Substitutions in a nanobody against a DUF7455 domain-containing protein

The target is a DUF7455 domain-containing protein from the Terrabacteria group, possibly one domain of it: MSMTTTHSPSETATAPELSSLDRCDSCGAQAYVRVRLQSGELFFCGHHASEVKLALAETAMEWLDETDRLIADESI

The starting binder is a nanobody (VHH): QVQLQESGGGLVQAGGSLRLSCAASGNISRLYQMGWYRQAPGKEREFVAAITIYGRTNYADSVKGRFTISRDNAKNTVYLQMNSLKPEDTAVYYCASNGYGYWGQGTQVTVSS

Structure prediction before any mutation:
Amino acid sequence: MSMTTTHSPSETATAPELSSLDRCDSCGAQAYVRVRLQSGELFFCGHHASEVKLALAETAMEWLDETDRLIADESI
Amino acid sequence: QVQLQESGGGLVQAGGSLRLSCAASGNISRLYQMGWYRQAPGKEREFVAAITIYGRTNYADSVKGRFTISRDNAKNTVYLQMNSLKPEDTAVYYCASNGYGYWGQGTQVTVSS
Repeated sequence: MSMTTTHSPSETATAPELSSLDRCDSCGAQAYVRVRLQSGELFFCGHHASEVKLALAETAMEWLDETDRLIADESI
Repeated sequence: QVQLQESGGGLVQAGGSLRLSCAASGNISRLYQMGWYRQAPGKEREFVAAITIYGRTNYADSVKGRFTISRDNAKNTVYLQMNSLKPEDTAVYYCASNGYGYWGQGTQVTVSS
């Protein structure tokens, strides 16, 4: 086991990449999804992410989905 | 549901300028990004420029510094100002909206040397 680094990419517990500064490109609410396309990065709230998921599925190069934080954070 | 209408294409000499417009109408509440793609004969369609409804822009490397995308929020219209045009910019330019696959019919831009 390699335990000598201060941070390891193989660790699963990482800080969220998205914050309240990241705004949904559809409505301006807080974003919980980031999609990288040829046309650049787009950010979506939970609502609009589900709306565009099928439409962007074959063109998206990366999907960062942090919407589990909405369920886990149930207003706590 | 969404209609995209391009205008402003034409024939221009190398080094010249041209401004494309794309007006969106219909159920536009679902638009989050509008942009421009182009396709030259015998080539694949390529990305040119895009702008989000909140004003974030992105450009293909081949057009940076020469092309500027902008948005008029009141008119739901996106513009592509094309300066320092080169013969390799000759293509059909398509307006597009990501998310639902809406595309305009295209406008021809021809740059003569």

The site on the target comprises a loop from Cys24 to Gly28, a loop from Leu37 to Gly40, a strand from Glu41 to Phe44, and the helical residues Glu51, Val52, Ala55 and Leu56. Numbering runs sequentially along each chain and follows no antibody scheme. All structures and binding outcomes here are computed, not measured.

Each step makes one or more substitutions in the template, meaning the best design so far, and compares the variant with it.

Step 1. Thr52Lys replaces a CDR2 residue that rests against the target's Asp25. Predicted binding deteriorates, and the variant cannot be placed reliably on the target. Lysine might seem a natural partner for aspartate, but its long side chain may not fit where a compact threonine sits. The template keeps Thr52.

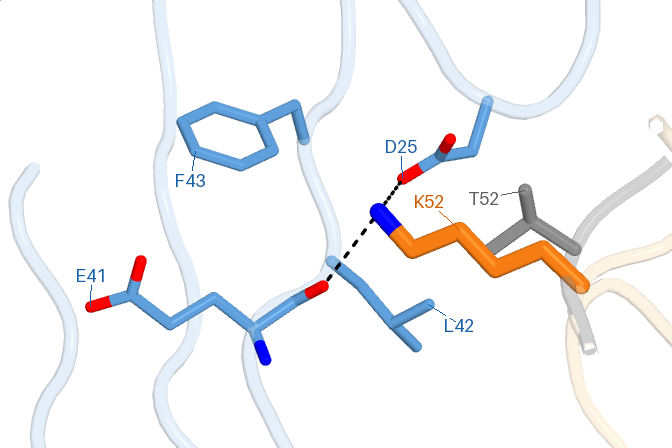
Thr52Lys beside the target's Asp25, Glu41, Leu42 and Phe43, with the old side chain gray, the new one orange and target residues blue. Dashes in these pictures mark polar contacts in a single prediction; the text goes by what most predictions agree on, which may be fewer bonds.

Step 2. Tyr54Gly removes a CDR2 side chain that lies against the target's Asp25, Cys27 and Gly28 and hydrogen-bonds to the backbone of the latter two. The prediction is probably no real difference in affinity. Gly54 makes no lasting contact, while the binder's Asn98 gains one with the target's Ser39. Tyrosine apparently contributes less than its contacts suggest. The template is unchanged.

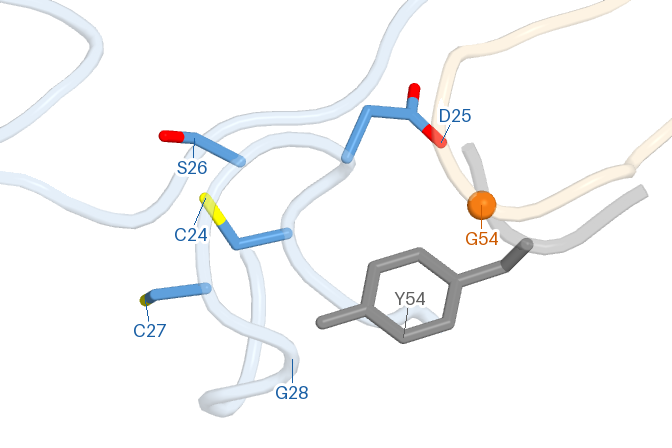
Tyr54Gly beside the target's loop from Cys24 to Gly28.

Step 3. Tyr54Ala shortens the same side chain, and Arg56Trp replaces its CDR2 neighbor. Arg56 forms a salt bridge with the target's Asp25, hydrogen-bonds to the Glu41 backbone and leans on Phe43. The pair produces much weaker predicted binding, with no dependable model of the complex. Since glycine is tolerated at 54, the bulky tryptophan is the likelier cause, though this step cannot separate them. Neither is kept.

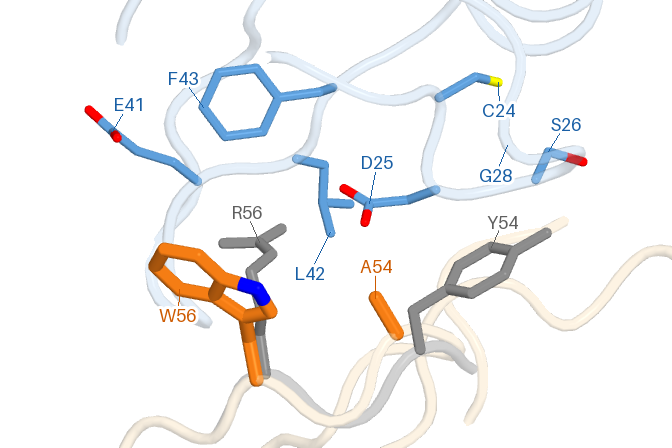
Arg56Trp and Tyr54Ala, laid onto the template's pose, near the target's Asp25, Gly28, Glu41 and Phe43.

Step 4. Tyr32Asn and Arg56Tyr are made together. Tyr32, in CDR1, touches the target's Asp25, Ser26, Leu42, Phe44 and Val52, while Arg56 pairs with Asp25. Modelled binding deteriorates, and the binder's position becomes uncertain. A polar side chain beside a largely hydrophobic patch could be responsible, as could a rigid ring in place of arginine. Both are dropped.

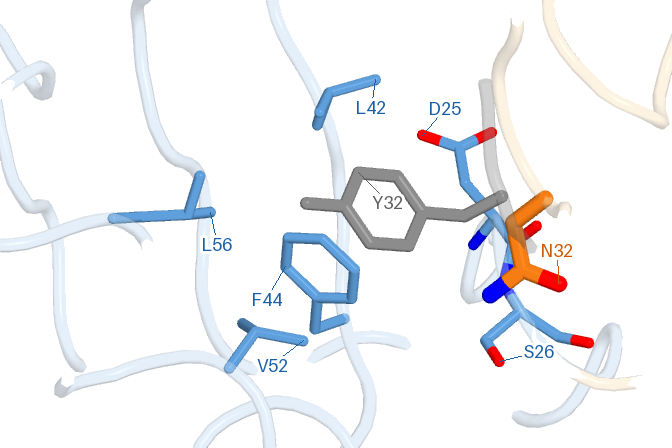
Tyr32Asn, laid onto the template's pose, among the target's Asp25, Ser26, Leu42, Phe44 and Val52.

Step 5. Tyr32Phe takes the hydroxyl off the ring that meets the target's Leu42 and Phe44, and Arg56Asn removes the charge facing Asp25. The likely result is a large loss in predicted affinity. No trustworthy arrangement emerges. Asparagine lacks arginine's reach as well as its charge, but the loss cannot be assigned to either substitution alone. The template stands.

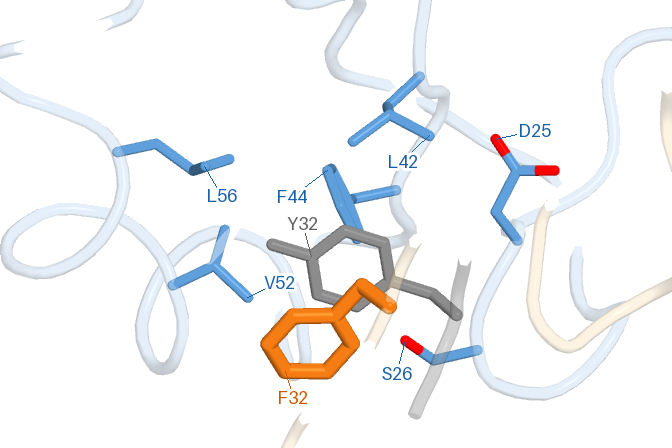
Tyr32Phe among the target's Asp25, Ser26, Leu42, Phe44 and Val52.

Step 6. Arg56Ala, by itself, cuts back the side chain that engages the target's Asp25, Glu41 and Phe43. It leaves predicted binding essentially unaltered. However, the binder adopts a different pose, with Ala56 against the target's Cys27. Arginine may therefore help define the original orientation without being indispensable for binding. The template retains Arg56.

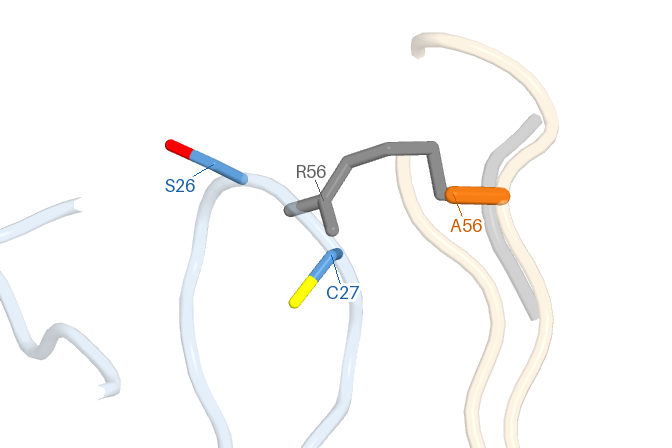
Arg56Ala near the target's Ser26 and Cys27, with the old binder laid onto the new pose.

Step 7. Tyr100Arg changes a CDR3 residue that only grazes the target's Ala55. Computed binding deteriorates. Arg100 brushes the target's Gln38 instead, and the binder's Asn58 gains contact with Gly40. The arginine finds no salt bridge, and its charge is plausibly a poor match for the nonpolar helix surface around Ala55. Tyr100 stays.

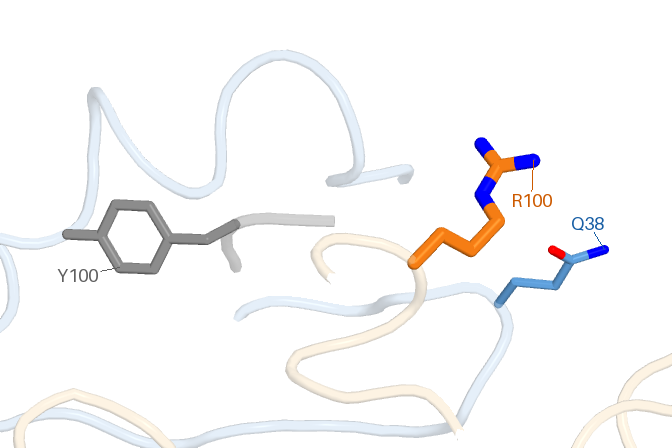
Tyr100Arg near the target's Gln38, with the old binder laid onto the new pose.

Step 8. Tyr32Leu puts an aliphatic side chain in place of the ring that contacts the target's Asp25, Ser26, Leu42, Phe44 and Val52. The prediction points to a loss in affinity, and the complex is too uncertain to read contacts from. Hydrophobicity alone does not seem sufficient here, so shape may matter too. The substitution is discarded.

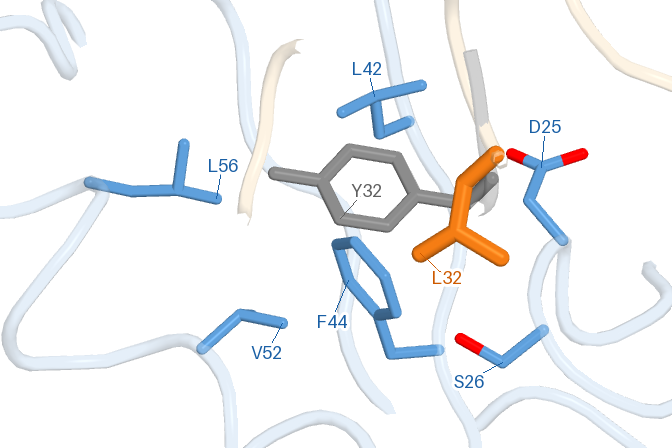
Tyr32Leu among the target's Asp25, Ser26, Leu42, Phe44 and Val52.

Step 9. Asn58Pro replaces a CDR2 residue that hydrogen-bonds to the backbone of the target's Ser39. It produces much weaker predicted binding, without a reliable docked structure. Proline cannot donate a hydrogen bond and restricts the binder's own backbone, and either effect could explain the loss. Asn58 remains.

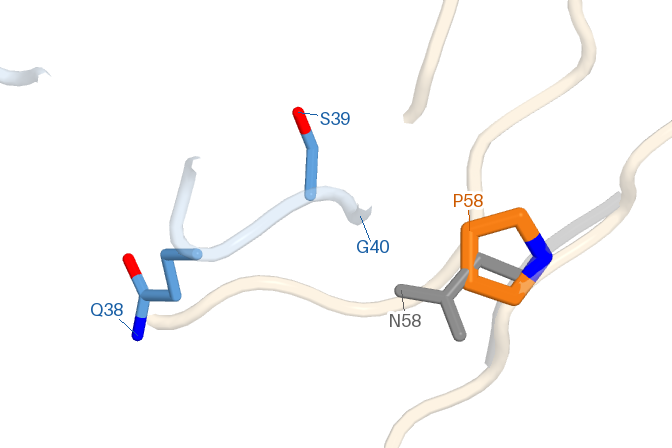
Asn58Pro, laid onto the template's pose, beside the target's Gln38, Ser39 and Gly40.

Step 10. Tyr32His offers a smaller, more polar ring where tyrosine meets the target's Leu42, Phe44 and Val52. Predicted binding deteriorates, and the binder has no well-defined placement. The imidazole may be too polar for those neighbors, and an aromatic ring as such is apparently not enough. The template is unchanged.

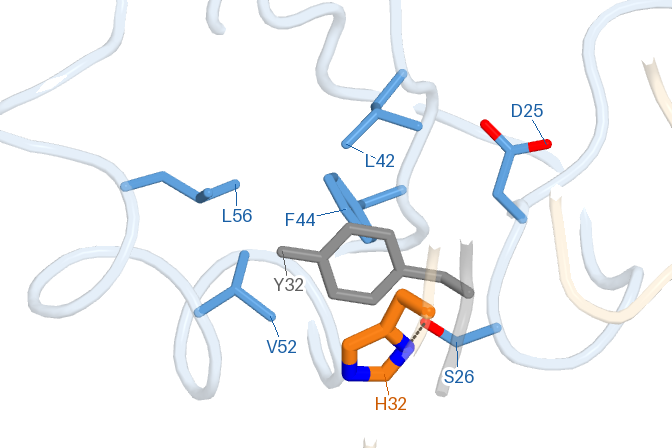
Tyr32His among the target's Asp25, Ser26, Leu42, Phe44 and Val52.

Step 11. Thr52Ser removes a methyl group from the residue against the target's Asp25, while Asn98Lys lengthens a CDR3 residue in light contact with Leu37. Together they probably cause a large loss in computed affinity, and no convincing complex forms in the model. Lost packing at 52 or a long, charged side chain beside the target's leucine could each contribute. Neither is carried forward.

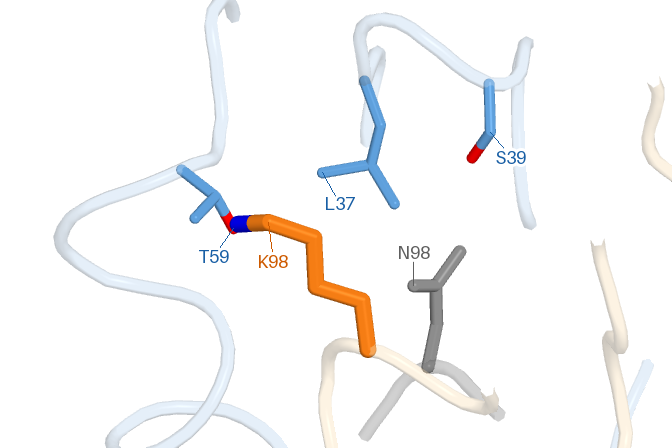
Asn98Lys, laid onto the template's pose, near the target's Leu37, Ser39 and Thr59.

Step 12. Tyr100Phe removes the hydroxyl from the ring that skims the target's Ala55. Predicted binding is about the same. Phe100 settles more firmly against Ala55 and the binder's Asn58 reaches the target's Gly40, but Tyr54 loses its hydrogen bond to the Cys27 backbone. The hydroxyl at 100 appears dispensable, but with no clear gain the template keeps tyrosine.

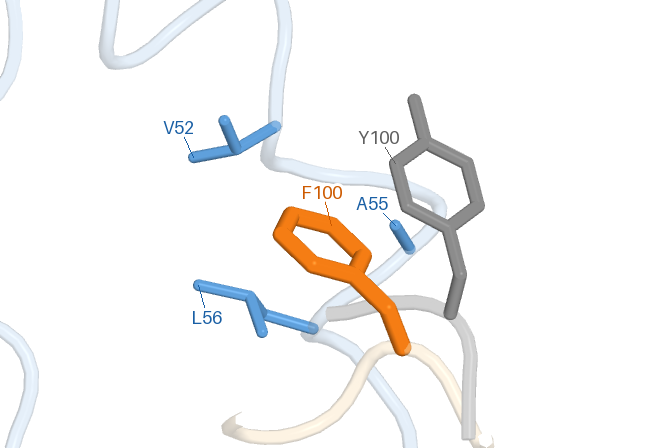
Tyr100Phe beside the target's Val52, Ala55 and Leu56, with the old binder laid onto the new pose.

Step 13. Asn98Leu and Tyr100Val make CDR3 aliphatic at positions that lightly touch the target's Leu37 and Ala55, respectively. Modelled binding deteriorates, leaving the binder's orientation unresolved. Leucine may be the wrong shape for 98, or valine too short to reach the target's helix from 100. Both are dropped.

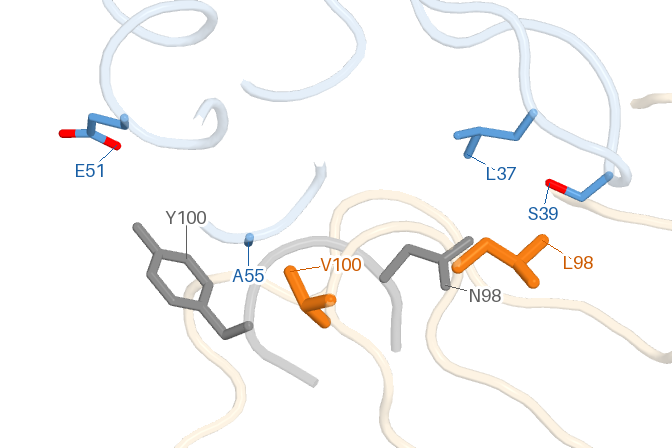
Asn98Leu and Tyr100Val near the target's Leu37, Ser39, Glu51 and Ala55.

Step 14. Gly99Arg adds a long, charged side chain at a CDR3 position with no consistent target contact. The expected result is a loss in affinity, and the variant cannot be docked with confidence. The contacts offer no explanation, although the loop may need glycine's flexibility or small size. Gly99 stays.

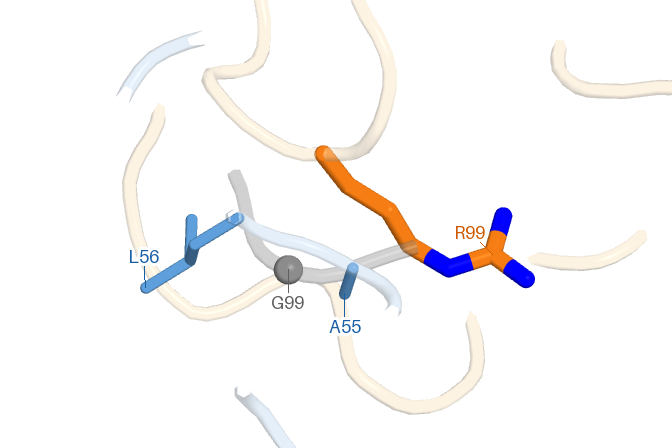
Gly99Arg near the target's Ala55 and Leu56.

Step 15. Arg30Leu replaces a CDR1 residue that forms a salt bridge with the target's Glu51. It produces weaker predicted binding. Leu30 has no stable contact with the target, and the binder's Tyr54 loses both its packing and its hydrogen bond with Cys27. The salt bridge may help steady this template's pose, and Arg30 is retained.

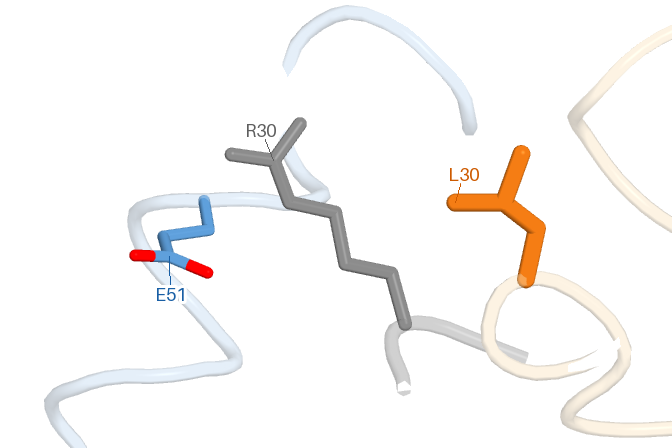
Arg30Leu near the target's Glu51.

Step 16. Tyr54Phe removes the hydroxyl from the residue that lies along the target's Asp25, Cys27 and Gly28 and hydrogen-bonds to that loop's backbone. Predicted binding improves. Phe54 keeps the packing and gives up the hydrogen bonds. Those bonds may not repay the cost of stripping water from the hydroxyl, which would also fit the neutral result with glycine. This variant becomes the template.

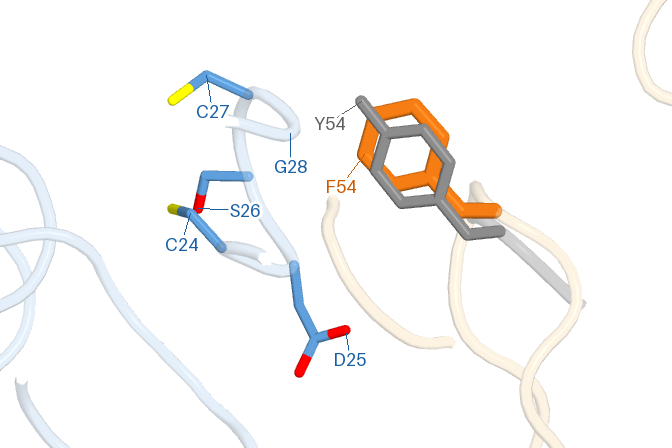
Tyr54Phe beside the target's loop from Cys24 to Gly28.

Step 17. Asn98Thr changes a CDR3 residue that, in the current template, hydrogen-bonds to the target's Ser39. The prediction is a probable gain in affinity. Thr98 lightly touches the target's Leu37, Ser39, Leu42 and Leu56. Elsewhere, the binder's Gln33 regains a hydrogen bond to the Ser39 backbone seen in the starting design, and Asn58 meets Gly40. Compact and partly nonpolar, threonine may suit these leucine-rich surroundings without crowding them. Thr98 joins Phe54 in the template.

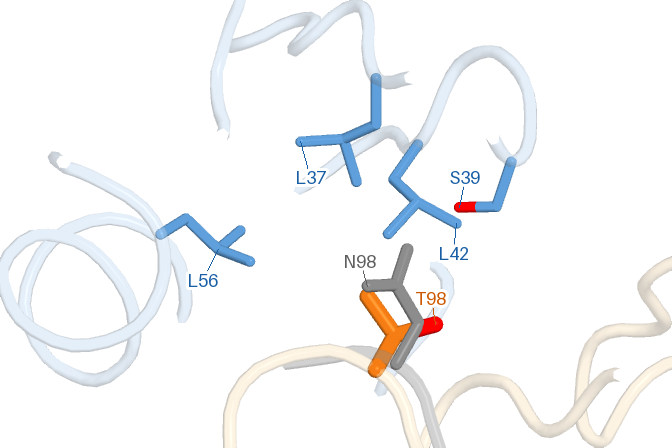
Asn98Thr among the target's Leu37, Ser39, Leu42 and Leu56.

Step 18. Tyr32Val and Phe54Leu exchange two rings for smaller aliphatic side chains. In this template Tyr32 contacts the target's Leu42, Phe44 and Val52, and Phe54 contacts Asp25, Cys27 and Gly28. The pair produces tighter predicted binding. Val32 sits against the target's Asp25, Ser26 and Phe44, and Leu54 against Asp25 and Cys27. The binder's Thr98 closes in on Leu37, while Asn58 leaves Gly40. Smaller side chains may let the surfaces fit more closely, but neither substitution can be credited alone. Leucine at 32 fares worse in the earlier template, so valine's short, branched shape or its new context may matter. Both substitutions are kept.

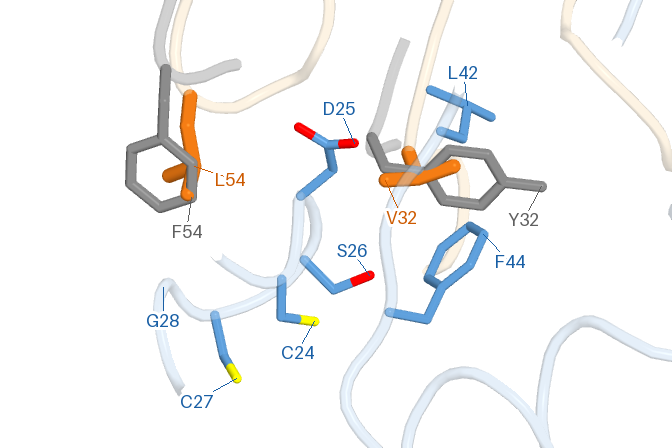
Tyr32Val and Phe54Leu near the target's Asp25, Ser26, Cys27, Gly28, Leu42 and Phe44.

The best design carries Tyr32Val, Tyr54Leu and Asn98Thr. It is predicted to bind far better than the starting nanobody, with a confidently modelled interface: QVQLQESGGGLVQAGGSLRLSCAASGNISRLVQMGWYRQAPGKEREFVAAITILGRTNYADSVKGRFTISRDNAKNTVYLQMNSLKPEDTAVYYCASTGYGYWGQGTQVTVSS

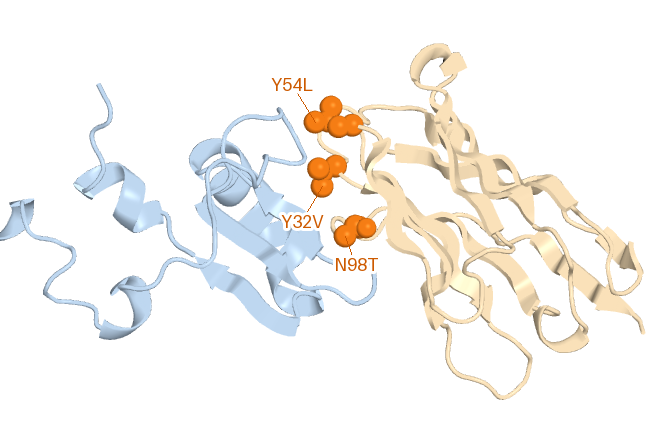
The whole final complex, with the target pale blue, the binder pale orange and the side chains that differ from the start as orange spheres.

Against this target, the predictions favor compact, mostly nonpolar side chains alongside a few well-placed polar ones. Around the target's Asp25 loop, they favor threonine at binder position 52 and a hydrophobic residue without a hydroxyl at 54. Valine at 32, tested only with Leu54, bridges that loop and the target's Phe44. Arg56 pairs with Asp25 and also holds the Glu41 backbone and Phe43, although alanine gives comparable predicted binding in another pose.

At the target's Ser39, the modelled interface rests on hydrogen bonds from the binder's Gln33 and Asn58, with framework Phe47 lying against Gln38 and Ser39. Gln33 and Phe47 are never varied, so their importance is inferred from contacts alone. In CDR3, the predictions favor threonine at 98 against the target's Leu37, glycine at 99, and an aromatic ring at 100 against Ala55. Arg30 is preferred over leucine, though its salt bridge to the target's Glu51 is not among the final design's contacts.

The predictions argue against long, positively charged side chains at binder positions 52, 99 and 100, proline at 58, and leucine or histidine in place of Tyr32. Tryptophan, tyrosine or asparagine at 56 and lysine or leucine at 98 also warrant caution, though each is seen only in a paired substitution.